What does a protein surface ask of a partner when it is greasy and charged at once? The target here is a lipoprotein from Chitinimonas, and the site in question sets phenylalanines, a tyrosine and methionines beside an arginine and several acids. A binder must cover the oily parts without stranding a charge or crowding the pocket. Our binder is a minibinder of 83 residues, built from four helices. Every structure and every binding outcome discussed here is computed; none has been measured.

Target sequence: MKAAALIMMTLALTLAACGRDGSSYMNAKGAQRPEPVPEEKDADWRLYGQTPEFETKVSWASIGHKDRFGPPEYVYVWVWRKFAKDQEPPKGREYRNEFTRFALDCAKGSMASIAIERQDHEGERVKRSDVPGYQWEFDAVAKQTYMQDFFDQVCKIAREKAAVEGKDG

Starting binder sequence: MKIDEKGISLAELYIILQFFLSPPGFNEIQELAEERFKKSKNPKIVEEFKRKVVKYLKEAKKNKTPPDEVYKKVLEILNSLKD

Here is the predicted structure of the unmutated complex.
């Protein structure tokens, strides 16, 4: 048996660890944990918009090119929607807060929702959903919309932060 | 973006609308809708609004409908609801 064949068999076994047996291999690995919602003291939440039904805040500290699993070509950001009333889904507990993580393709003008976490009015997690990177669905950001304004601002902030960090780094 | 009718709240519909409307158009639709819902005696008026708007927005996404047209159509839907 040649060394190259052994290496490929070993690599295939490693790839099968991401496989379909539903084992705890991914759940047991701390390095495999999804990006946490930033805590209040670290997030630098800034008001982006407000309606009678909810306010939208953006985590300034979260804006950047780093994600635990995603490629560095995208800009990542956490958005917090705080509802005026408890939201009552068909299944599960009521929630007051919804955190969405977005990946922004600033070069192509598209974005994807890559994680959602819902919390009750006391901040306890009700539900967390993450989209695996191969399933991210980028949608073009339509011109002259509310979301284009958001998109453009976040991409600008990411460029400005990168410029400052490049000077220090 | 996934547009799904099942279990969507009014707040979630407004979040989706932010992808289709300009900031002024979004704010105006929201204000007009809330005013209409307060005055209505129809207990299903919010559900009818959500259903009709979601159906339209699926088409608007396919057609890449510009915000001014989306605004007019959503307003049209709002005005067509029965009290």
């Amino acid at each position: 048996m040649k060394a190259a064949a052994l290496i490929m068999m070993t690599l295939a076994l490693t790839l099968a660890a991401c496989g379909r047996d539903g084992s705890s291999y991914m759940n047991a690995k701390g390095a495999q944990r999804p990006e946490p919602v930033p805590e209040e003291k670290d997030a630098d939440w800034r008001l982006y918009g407000q309606t009678p039904e909810f306010e939208t805040k953006v985590s300034w500290a979260s804006i950047g090119h780093k994600d635990r699993f995603g490629p560095p070509e995208y800009v990542y950001v956490w958005v917090w929607r705080k509802f005026a009333k408890d939201q009552e889904p068909p299944k599960g507990r009521e929630y007051r807060n919804e955190f969405t993580r977005f990946a922004l393709d600033c070069a192509k003008g598209s974005m994807a929702s890559i994680a959602i976490e819902r919390q009750d009015h006391e901040g306890e997690r009700v539900k967390r959903s993450d989209v695996p990177g191969y399933q991210w669905e980028f949608d073009a950001v339509a011109k002259q919309t509310y979301m284009q304004d958001f998109f453009d601002q976040v991409c600008k902030i990411a460029r400005e932060k990168a410029a400052v960090e490049g000077k220090d780094g | 973006m996934k547009i799904d009718e099942k279990g969507i709240s009014l707040a979630e519909l407004y979040i989706i609308l932010q992808f289709f409307l300009s900031p002024p158009g979004f704010n105006e639709i929201q204000e007009l809708a809330e005013e209409r819902f307060k005055k209505s005696k129809n207990p299903k008026i919010v559900e009818e609004f959500k259903r009709k708007v979601v159906k339209y927005l699926k088409e608007a996404k396919k057609n890449k409908t510009p915000p001014d047209e989306v605004y007019k159509k959503v307003l049209e839907i709002l005005n067509s609801l029965k009290d």

Look first at how the starting design sits. From the binder's helix 1, A11 and I15 pack around the target's F54, R81 and F83, Y14 lies on E53, and Q18 and F19 reach Y146 and M147. The backbones of Q18 and L21 also hydrogen-bond with the target's backbone there. From helix 2, P23, F26 and Q30 cover the target's T51 and Y146. Two salt bridges, binder E12 to target R118 and binder K61 to target D139, sit further out.

## Mutant 1: positions 11, 18, 21 and 34

Q: How does the mutant with A11->T, Q18->D, L21->F and E34->N bind the target, compared with the best design so far?

A: It is predicted to bind far more weakly, so the starting design stays. Before the change, A11 packs on the target's F83, Q18 on Y146 and M147, and E34 sits near the like-charged E53. Afterwards the model finds no pose it can trust. One likely factor is D18, which puts a negative charge where a neutral side chain lay against Y146 and M147. Removing the charge at position 34 does not rescue the mutant.

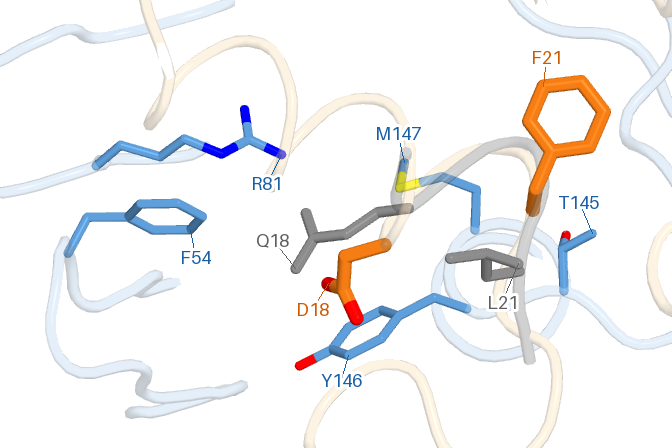
Q18->D and L21->F near the target's R81, Y146 and M147, with the old side chains gray, the new ones orange and the target's residues blue. Each close-up shows one of several predicted models, with close polar atoms joined by dashes; a bond that most other predictions lack is treated as absent in the text.

## Mutant 2: positions 19, 22 and 34

Q: Claim: the mutant with F19->M, S22->A and E34->Q is a better binder than the best design so far. Agree or disagree?

A: Disagree; it is predicted to bind far worse, and the starting design is kept. F19, on helix 1, packs on the target's M147, while S22, in the loop after it, only grazes Q144 to Y146. The mutant's placement is too uncertain to read new contacts from. Perhaps M19 matters most, since it gives up the aromatic ring that faces M147, but the three mutations are not separated.

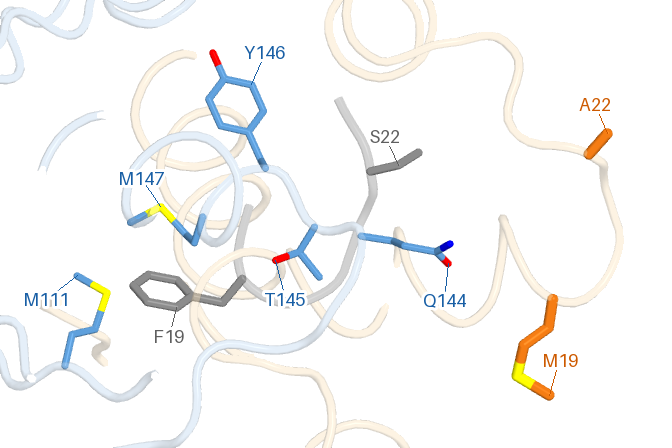
F19->M and S22->A beside the target's Q144, Y146 and M147.

## Mutant 3: positions 12, 16, 19 and 27

Q: Would E12->D, I16->A, F19->Y and N27->Y together disrupt binding to the target?

A: No, the model expects them to improve it, and this mutant becomes the best design so far. Y19 keeps the target's M147 and adds M9. Y27, on helix 2, now packs on T51 and Y146, where N27 touched nothing steadily. There are costs: D12 loses E12's hydrogen bond to Y95 and salt bridge with R118, though also its closeness to E98, and the binder's M1 loses a backbone hydrogen bond to D139. Position 16 has no steady contact either way. The binder shifts as a whole, and the added aromatic surface plausibly helps, but no single mutation can claim the gain.

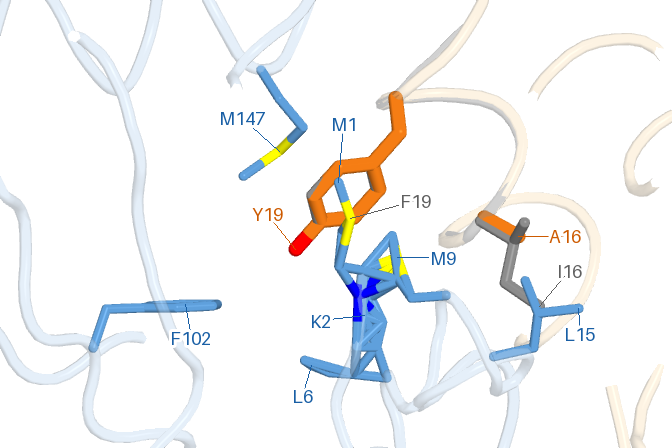
F19->Y and I16->A near the target's M9, F102 and M147.

## Mutant 4: positions 12, 34 and 61

Q: How does the mutant with D12->L, E34->H and K61->T bind, compared with the best design so far?

A: Much more weakly, according to the prediction, so the previous mutant remains the best. In the shifted pose K61, on helix 3, packs on the target's M1, while D12 holds no steady contact and E34 still sits near E53. No reliable arrangement emerges for the new side chains. T61 is much shorter than lysine and may fail to reach M1, though the other two mutations could be to blame.

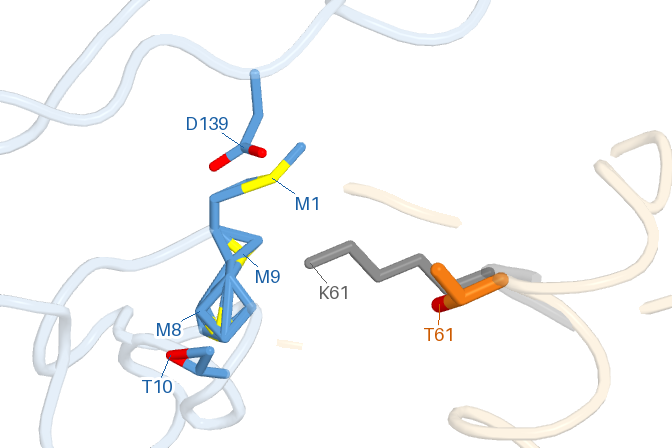
K61->T near the target's M1, M9 and D139.

## Mutant 5: positions 6, 8, 19 and 20

Q: Claim: K6->Y, I8->A, Y19->R and F20->Y make a better binder than the best design so far. Agree or disagree?

A: Disagree; binding is predicted to be far worse, and nothing is carried forward. Only Y19 has firm contacts beforehand, on the target's M9 and M147. K6 and I8, in the leading loop, have none that last, and F20 merely brushes T145. The mutant's pose is unresolved. R19 probably hurts by bringing a positive charge to a greasy pair of methionines.

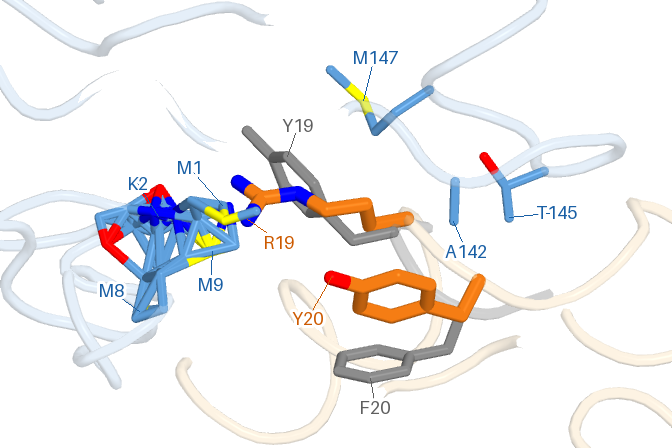
Y19->R and F20->Y around the target's M9, T145 and M147.

## Mutant 6: positions 11, 19 and 27

Q: Would A11->T, Y19->L and Y27->H disrupt binding to the target?

A: Yes, severely, by the model's estimate, and the best design so far is unchanged. This time the new contacts can be read. T11 gains a hydrogen bond to the target's E53 and touches F54, F83 and Q87. L19 keeps M147 but drops M9; H27 hydrogen-bonds to Y146 but drops T51. As the pose shifts, S9 loses its hydrogen bond to Q87 and Q18 its hydrogen bond to R81. The losses may outweigh the gains, so a new hydrogen bond alone is no guarantee of better binding.

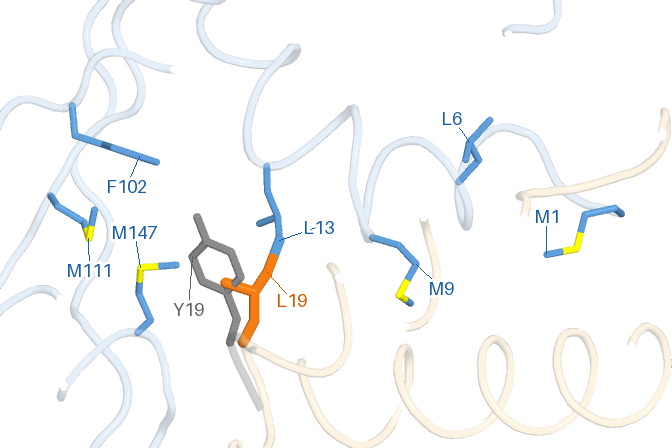
Y19->L near the target's M9, F102 and M147.

## Mutant 7: positions 18, 23 and 61

Q: How does the mutant with Q18->R, P23->I and K61->L bind, compared with the best design so far?

A: It is expected to bind far more weakly, and it is set aside. Q18 is busy in the best design: it hydrogen-bonds to the target's R81, packs on Y146 and M147, and pairs with both through its backbone. P23, at the start of helix 2, also packs on Y146, and K61 on M1. The model cannot place the mutant with confidence. R18 would set one positive charge near another, R81, which is a plausible source of trouble.

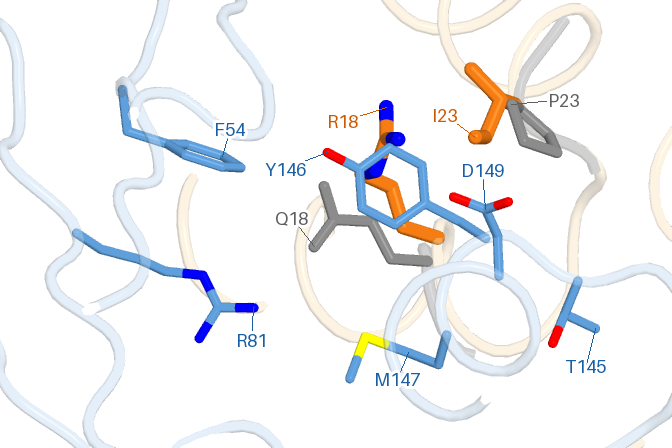
Q18->R and P23->I near the target's R81, Y146 and M147.

## Mutant 8: positions 9, 15 and 61

Q: Claim: the mutant with S9->N, I15->Y and K61->I is a better binder than the best design so far. Agree or disagree?

A: Disagree; the prediction is for far worse binding, and the best design stands. S9 hydrogen-bonds to the target's Q87, and I15, midway along helix 1, packs against F54, R81 and F83. With the mutations in place, none of these contacts can be confirmed. Y15 is larger than isoleucine and may simply not fit.

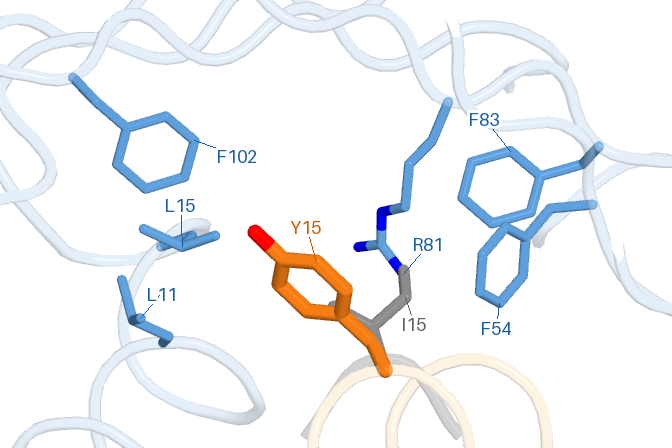
I15->Y among the target's F54, R81 and F83.

## Mutant 9: positions 14, 15 and 67

Q: Would Y14->F, I15->W and P67->Y disrupt binding to the target?

A: Yes, and by a wide margin in the model, so the best design so far holds its place. Y14 packs on the target's E53 and F54, I15 on F54, R81 and F83, and P67, on helix 4, on Q144. The mutant yields no dependable pose. The bulk of W15 is the likeliest single reason, but the mutations arrive together.

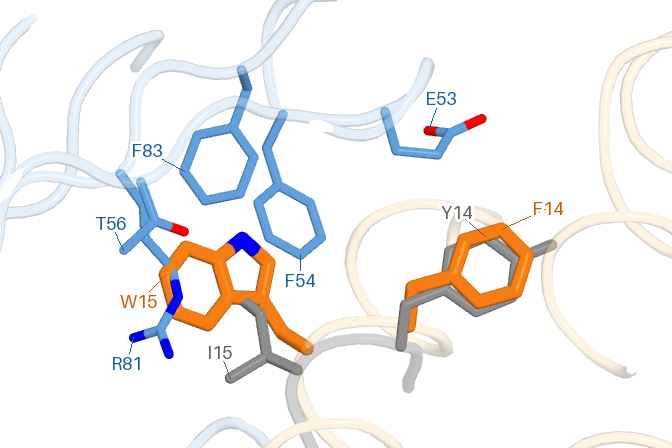
I15->W and Y14->F near the target's E53, F54, R81 and F83.

## Mutant 10: positions 10, 14, 15 and 21

Q: How does the mutant with L10->E, Y14->L, I15->Q and L21->N bind, compared with the best design so far?

A: Far more weakly, the model predicts, and it is not kept. L10 lightly touches the target's E53, Y14 covers E53 and F54, I15 fills in against F54, R81 and F83, and L21 pairs with Y146 through its backbone. No trustworthy interface remains. E10 would bring a negative charge towards E53, which probably repels it.

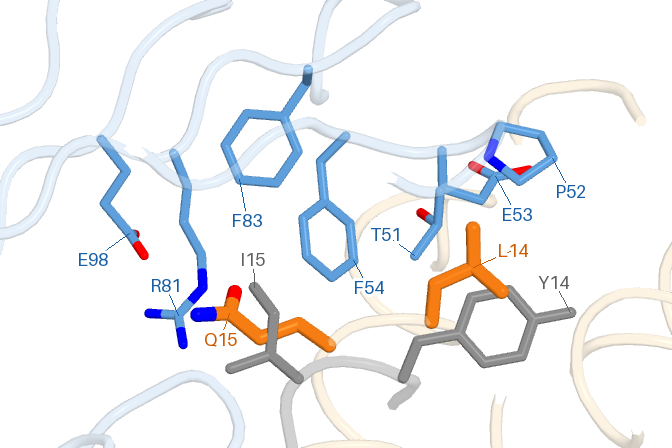
I15->Q and Y14->L near the target's E53, F54, R81 and F83.

## Mutant 11: positions 12, 16 and 19

Q: Claim: D12->E, A16->L and Y19->R improve on the best design so far. Agree or disagree?

A: Disagree; binding is predicted to be much worse, and D12, A16 and Y19 all stay. Neither D12 nor A16 has a steady partner to lose, whereas Y19 packs on the target's M9 and M147. The mutant's position cannot be settled. Charge beside those two methionines is again the plausible fault, although E12 and L16 are not cleared.

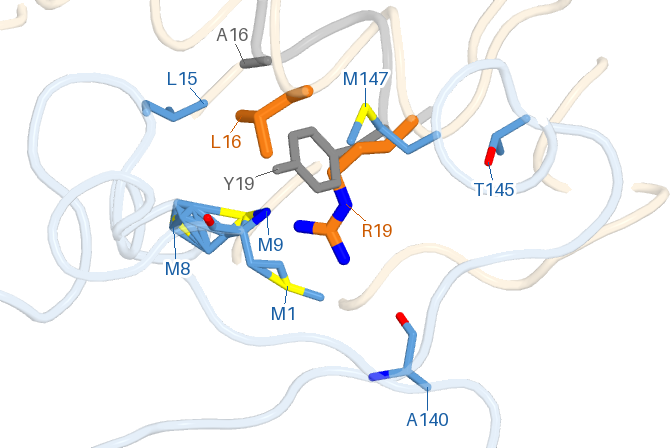
Y19->R and A16->L near the target's M9, L15 and M147.

## Mutant 12: positions 8, 14, 18 and 27

Q: Would I8->V, Y14->G, Q18->F and Y27->F disrupt binding to the target?

A: Yes, strongly, by prediction, and the best design so far remains. Y14 packs on the target's E53 and F54, Q18 bonds to R81 and covers Y146 and M147, and Y27 lies on T51 and Y146; I8 has no steady contact. The model offers no confident replacement for any of this. G14 has no side chain to lay on E53 and F54, which likely contributes.

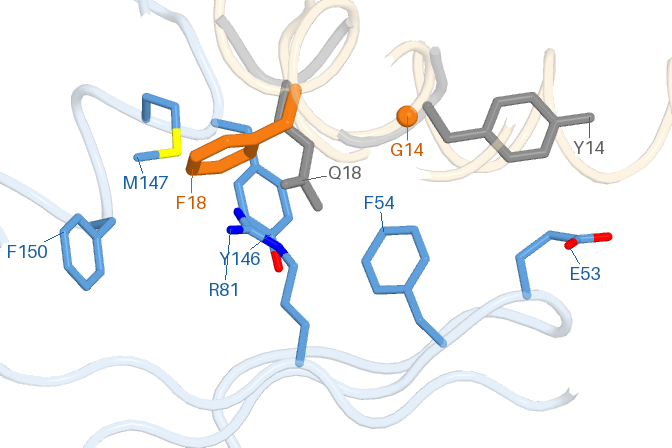
Q18->F and Y14->G near the target's E53, F54, R81 and M147.

## Mutant 13: positions 18, 23 and 67

Q: How does the mutant with Q18->Y, P23->F and P67->E bind, compared with the best design so far?

A: It is predicted to bind far more weakly, and it goes no further. Q18 serves the target's R81, Y146 and M147, P23 packs on Y146, and P67 on Q144. Once all three change, the modelled placement is unreliable. Y18 is much bulkier than glutamine and may crowd its neighbours.

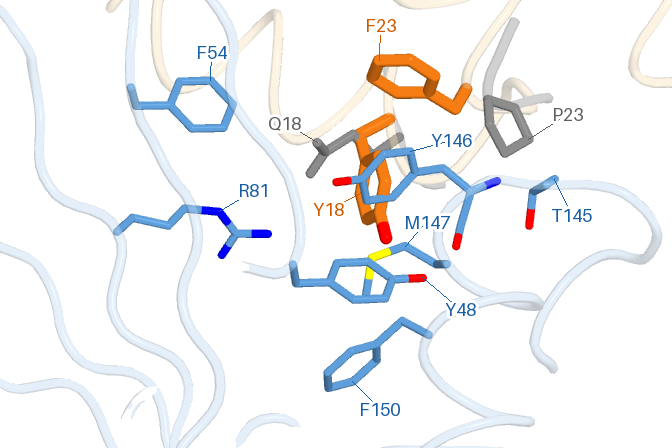
Q18->Y and P23->F near the target's R81, Y146 and M147.

## Mutant 14: positions 15, 16 and 18

Q: Claim: the mutant with I15->W, A16->P and Q18->L is a better binder than the best design so far. Agree or disagree?

A: Disagree; the model has it binding far worse, so the best design is untouched. I15 packs on the target's F54, R81 and F83, and Q18 on Y146 and M147 while bonding to R81. A16 has no steady contact, yet P16 may do the most harm, because proline tends to break a helix from within. The pose is again uncertain.

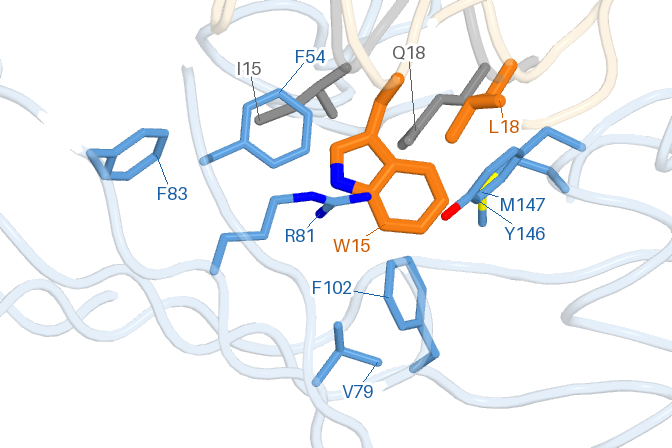
I15->W and Q18->L near the target's F54, R81, F83 and M147.

## Mutant 15: positions 24, 26 and 82

Q: Would P24->K, F26->Y and K82->P disrupt binding to the target?

A: No, binding is predicted to improve, and this mutant becomes the best design so far. Y26, on helix 2, packs on the target's T51 and Y146 just as F26 did. K24, also on helix 2, and P82, in the tail, make no steady contact. The pose shifts, and Y14 gives up F54 while Y19 gives up M9. The listed contacts do not explain the gain, and the three mutations cannot be told apart.

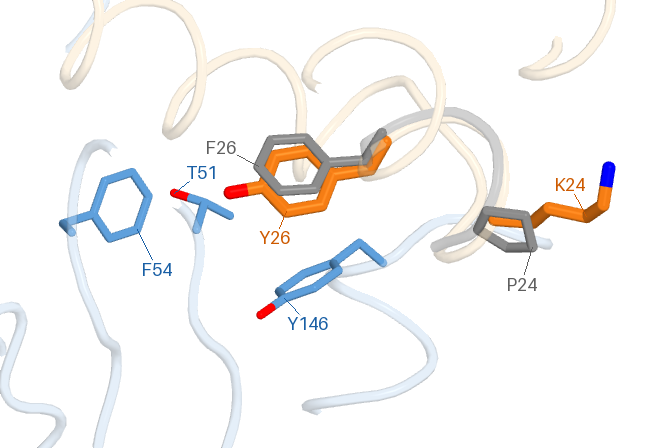
F26->Y and P24->K near the target's T51, F54 and Y146.

## Mutant 16: positions 8, 18, 21 and 27

Q: How does the mutant with I8->L, Q18->H, L21->F and Y27->I bind, compared with the best design so far?

A: Far more weakly, on the model's reckoning, and it is dropped. In the current pose I8 packs on the target's A4, Q18 still bonds to R81 and covers Y146 and M147, L21 pairs with Y146 through its backbone, and Y27 packs on T51 and Y146. The mutant's own contacts are not dependable. H18 swaps a slim amide for a bulkier ring, one possible cause among four mutations.

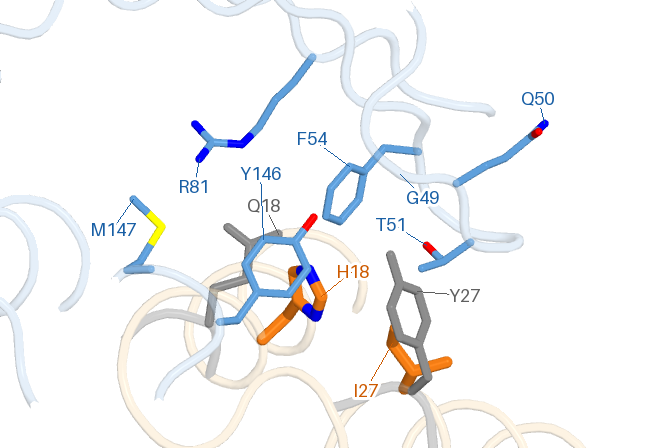
Q18->H and Y27->I near the target's T51, R81, Y146 and M147.

## Mutant 17: positions 12, 27 and 67

Q: Claim: D12->G, Y27->F and P67->E make a better binder than the best design so far. Agree or disagree?

A: Disagree; it is predicted to be a far worse binder, and mutant 15 stays in front. D12 barely reaches the target's Y95, Y27 packs on T51 and Y146, and P67 on Q144. No secure pose follows. F27 keeps the ring and loses only a hydroxyl, for which no hydrogen bond is listed, so the contacts leave this result largely unexplained.

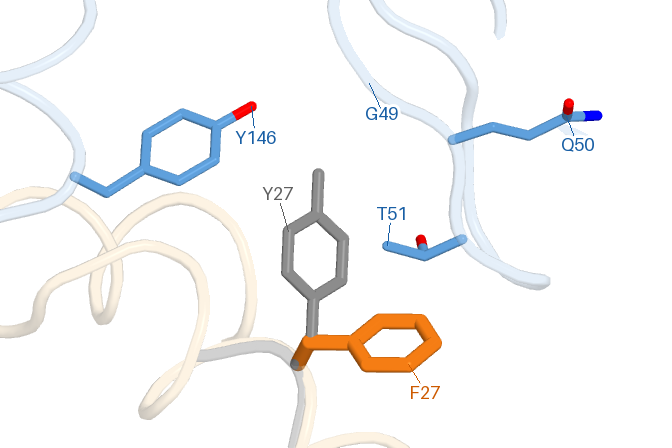
Y27->F near the target's Q50, T51 and Y146.

## What this target wants

The overall best is mutant 15, which carries D12, A16, Y19 and Y27 from mutant 3 as well as its own K24, Y26 and P82. It is predicted to bind far better than the starting design.

Final binder sequence: MKIDEKGISLADLYIALQYFLSPKGYYEIQELAEERFKKSKNPKIVEEFKRKVVKYLKEAKKNKTPPDEVYKKVLEILNSLPD

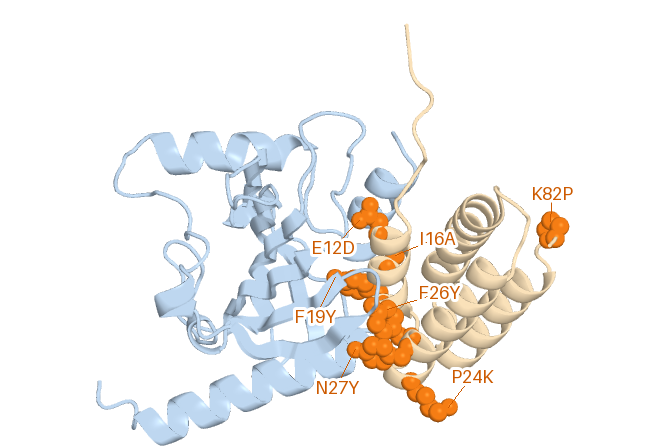
The whole final complex, with the target pale blue, the binder pale orange and the side chains that differ from the start shown as orange spheres.

What do the predictions favor? On helix 1, they favor a mid-sized aliphatic at position 15, against the target's F54, R81 and F83: tyrosine, tryptophan and glutamine all appear only in failing mutants. Position 18 favors glutamine, neutral and slim, able to bond to R81 while covering Y146 and M147; acidic, basic, aromatic and leucine replacements all sit in losing company. Position 19 favors an aromatic ring over M147, with tyrosine in the better designs and methionine, leucine and arginine in the poorer ones. Y14, over E53, is also best left alone.

On helix 2, tyrosines at 26 and 27 suit T51 and Y146, P23 adds cover on Y146, and Q30 bonds to T51. At 27, histidine, phenylalanine and isoleucine all accompany losses. At the edges, keeping K61 and P67 is the safer choice.

What should a designer avoid? Extra bulk at 15, charge at 18 or 19, an acid at 10 facing E53, and proline inside helix 1. Easing the like charges of E34 and the target's E53 never rescues a mutant here. These lessons stay tentative, because every mutant changes several positions at once and no mutation is ever tested alone.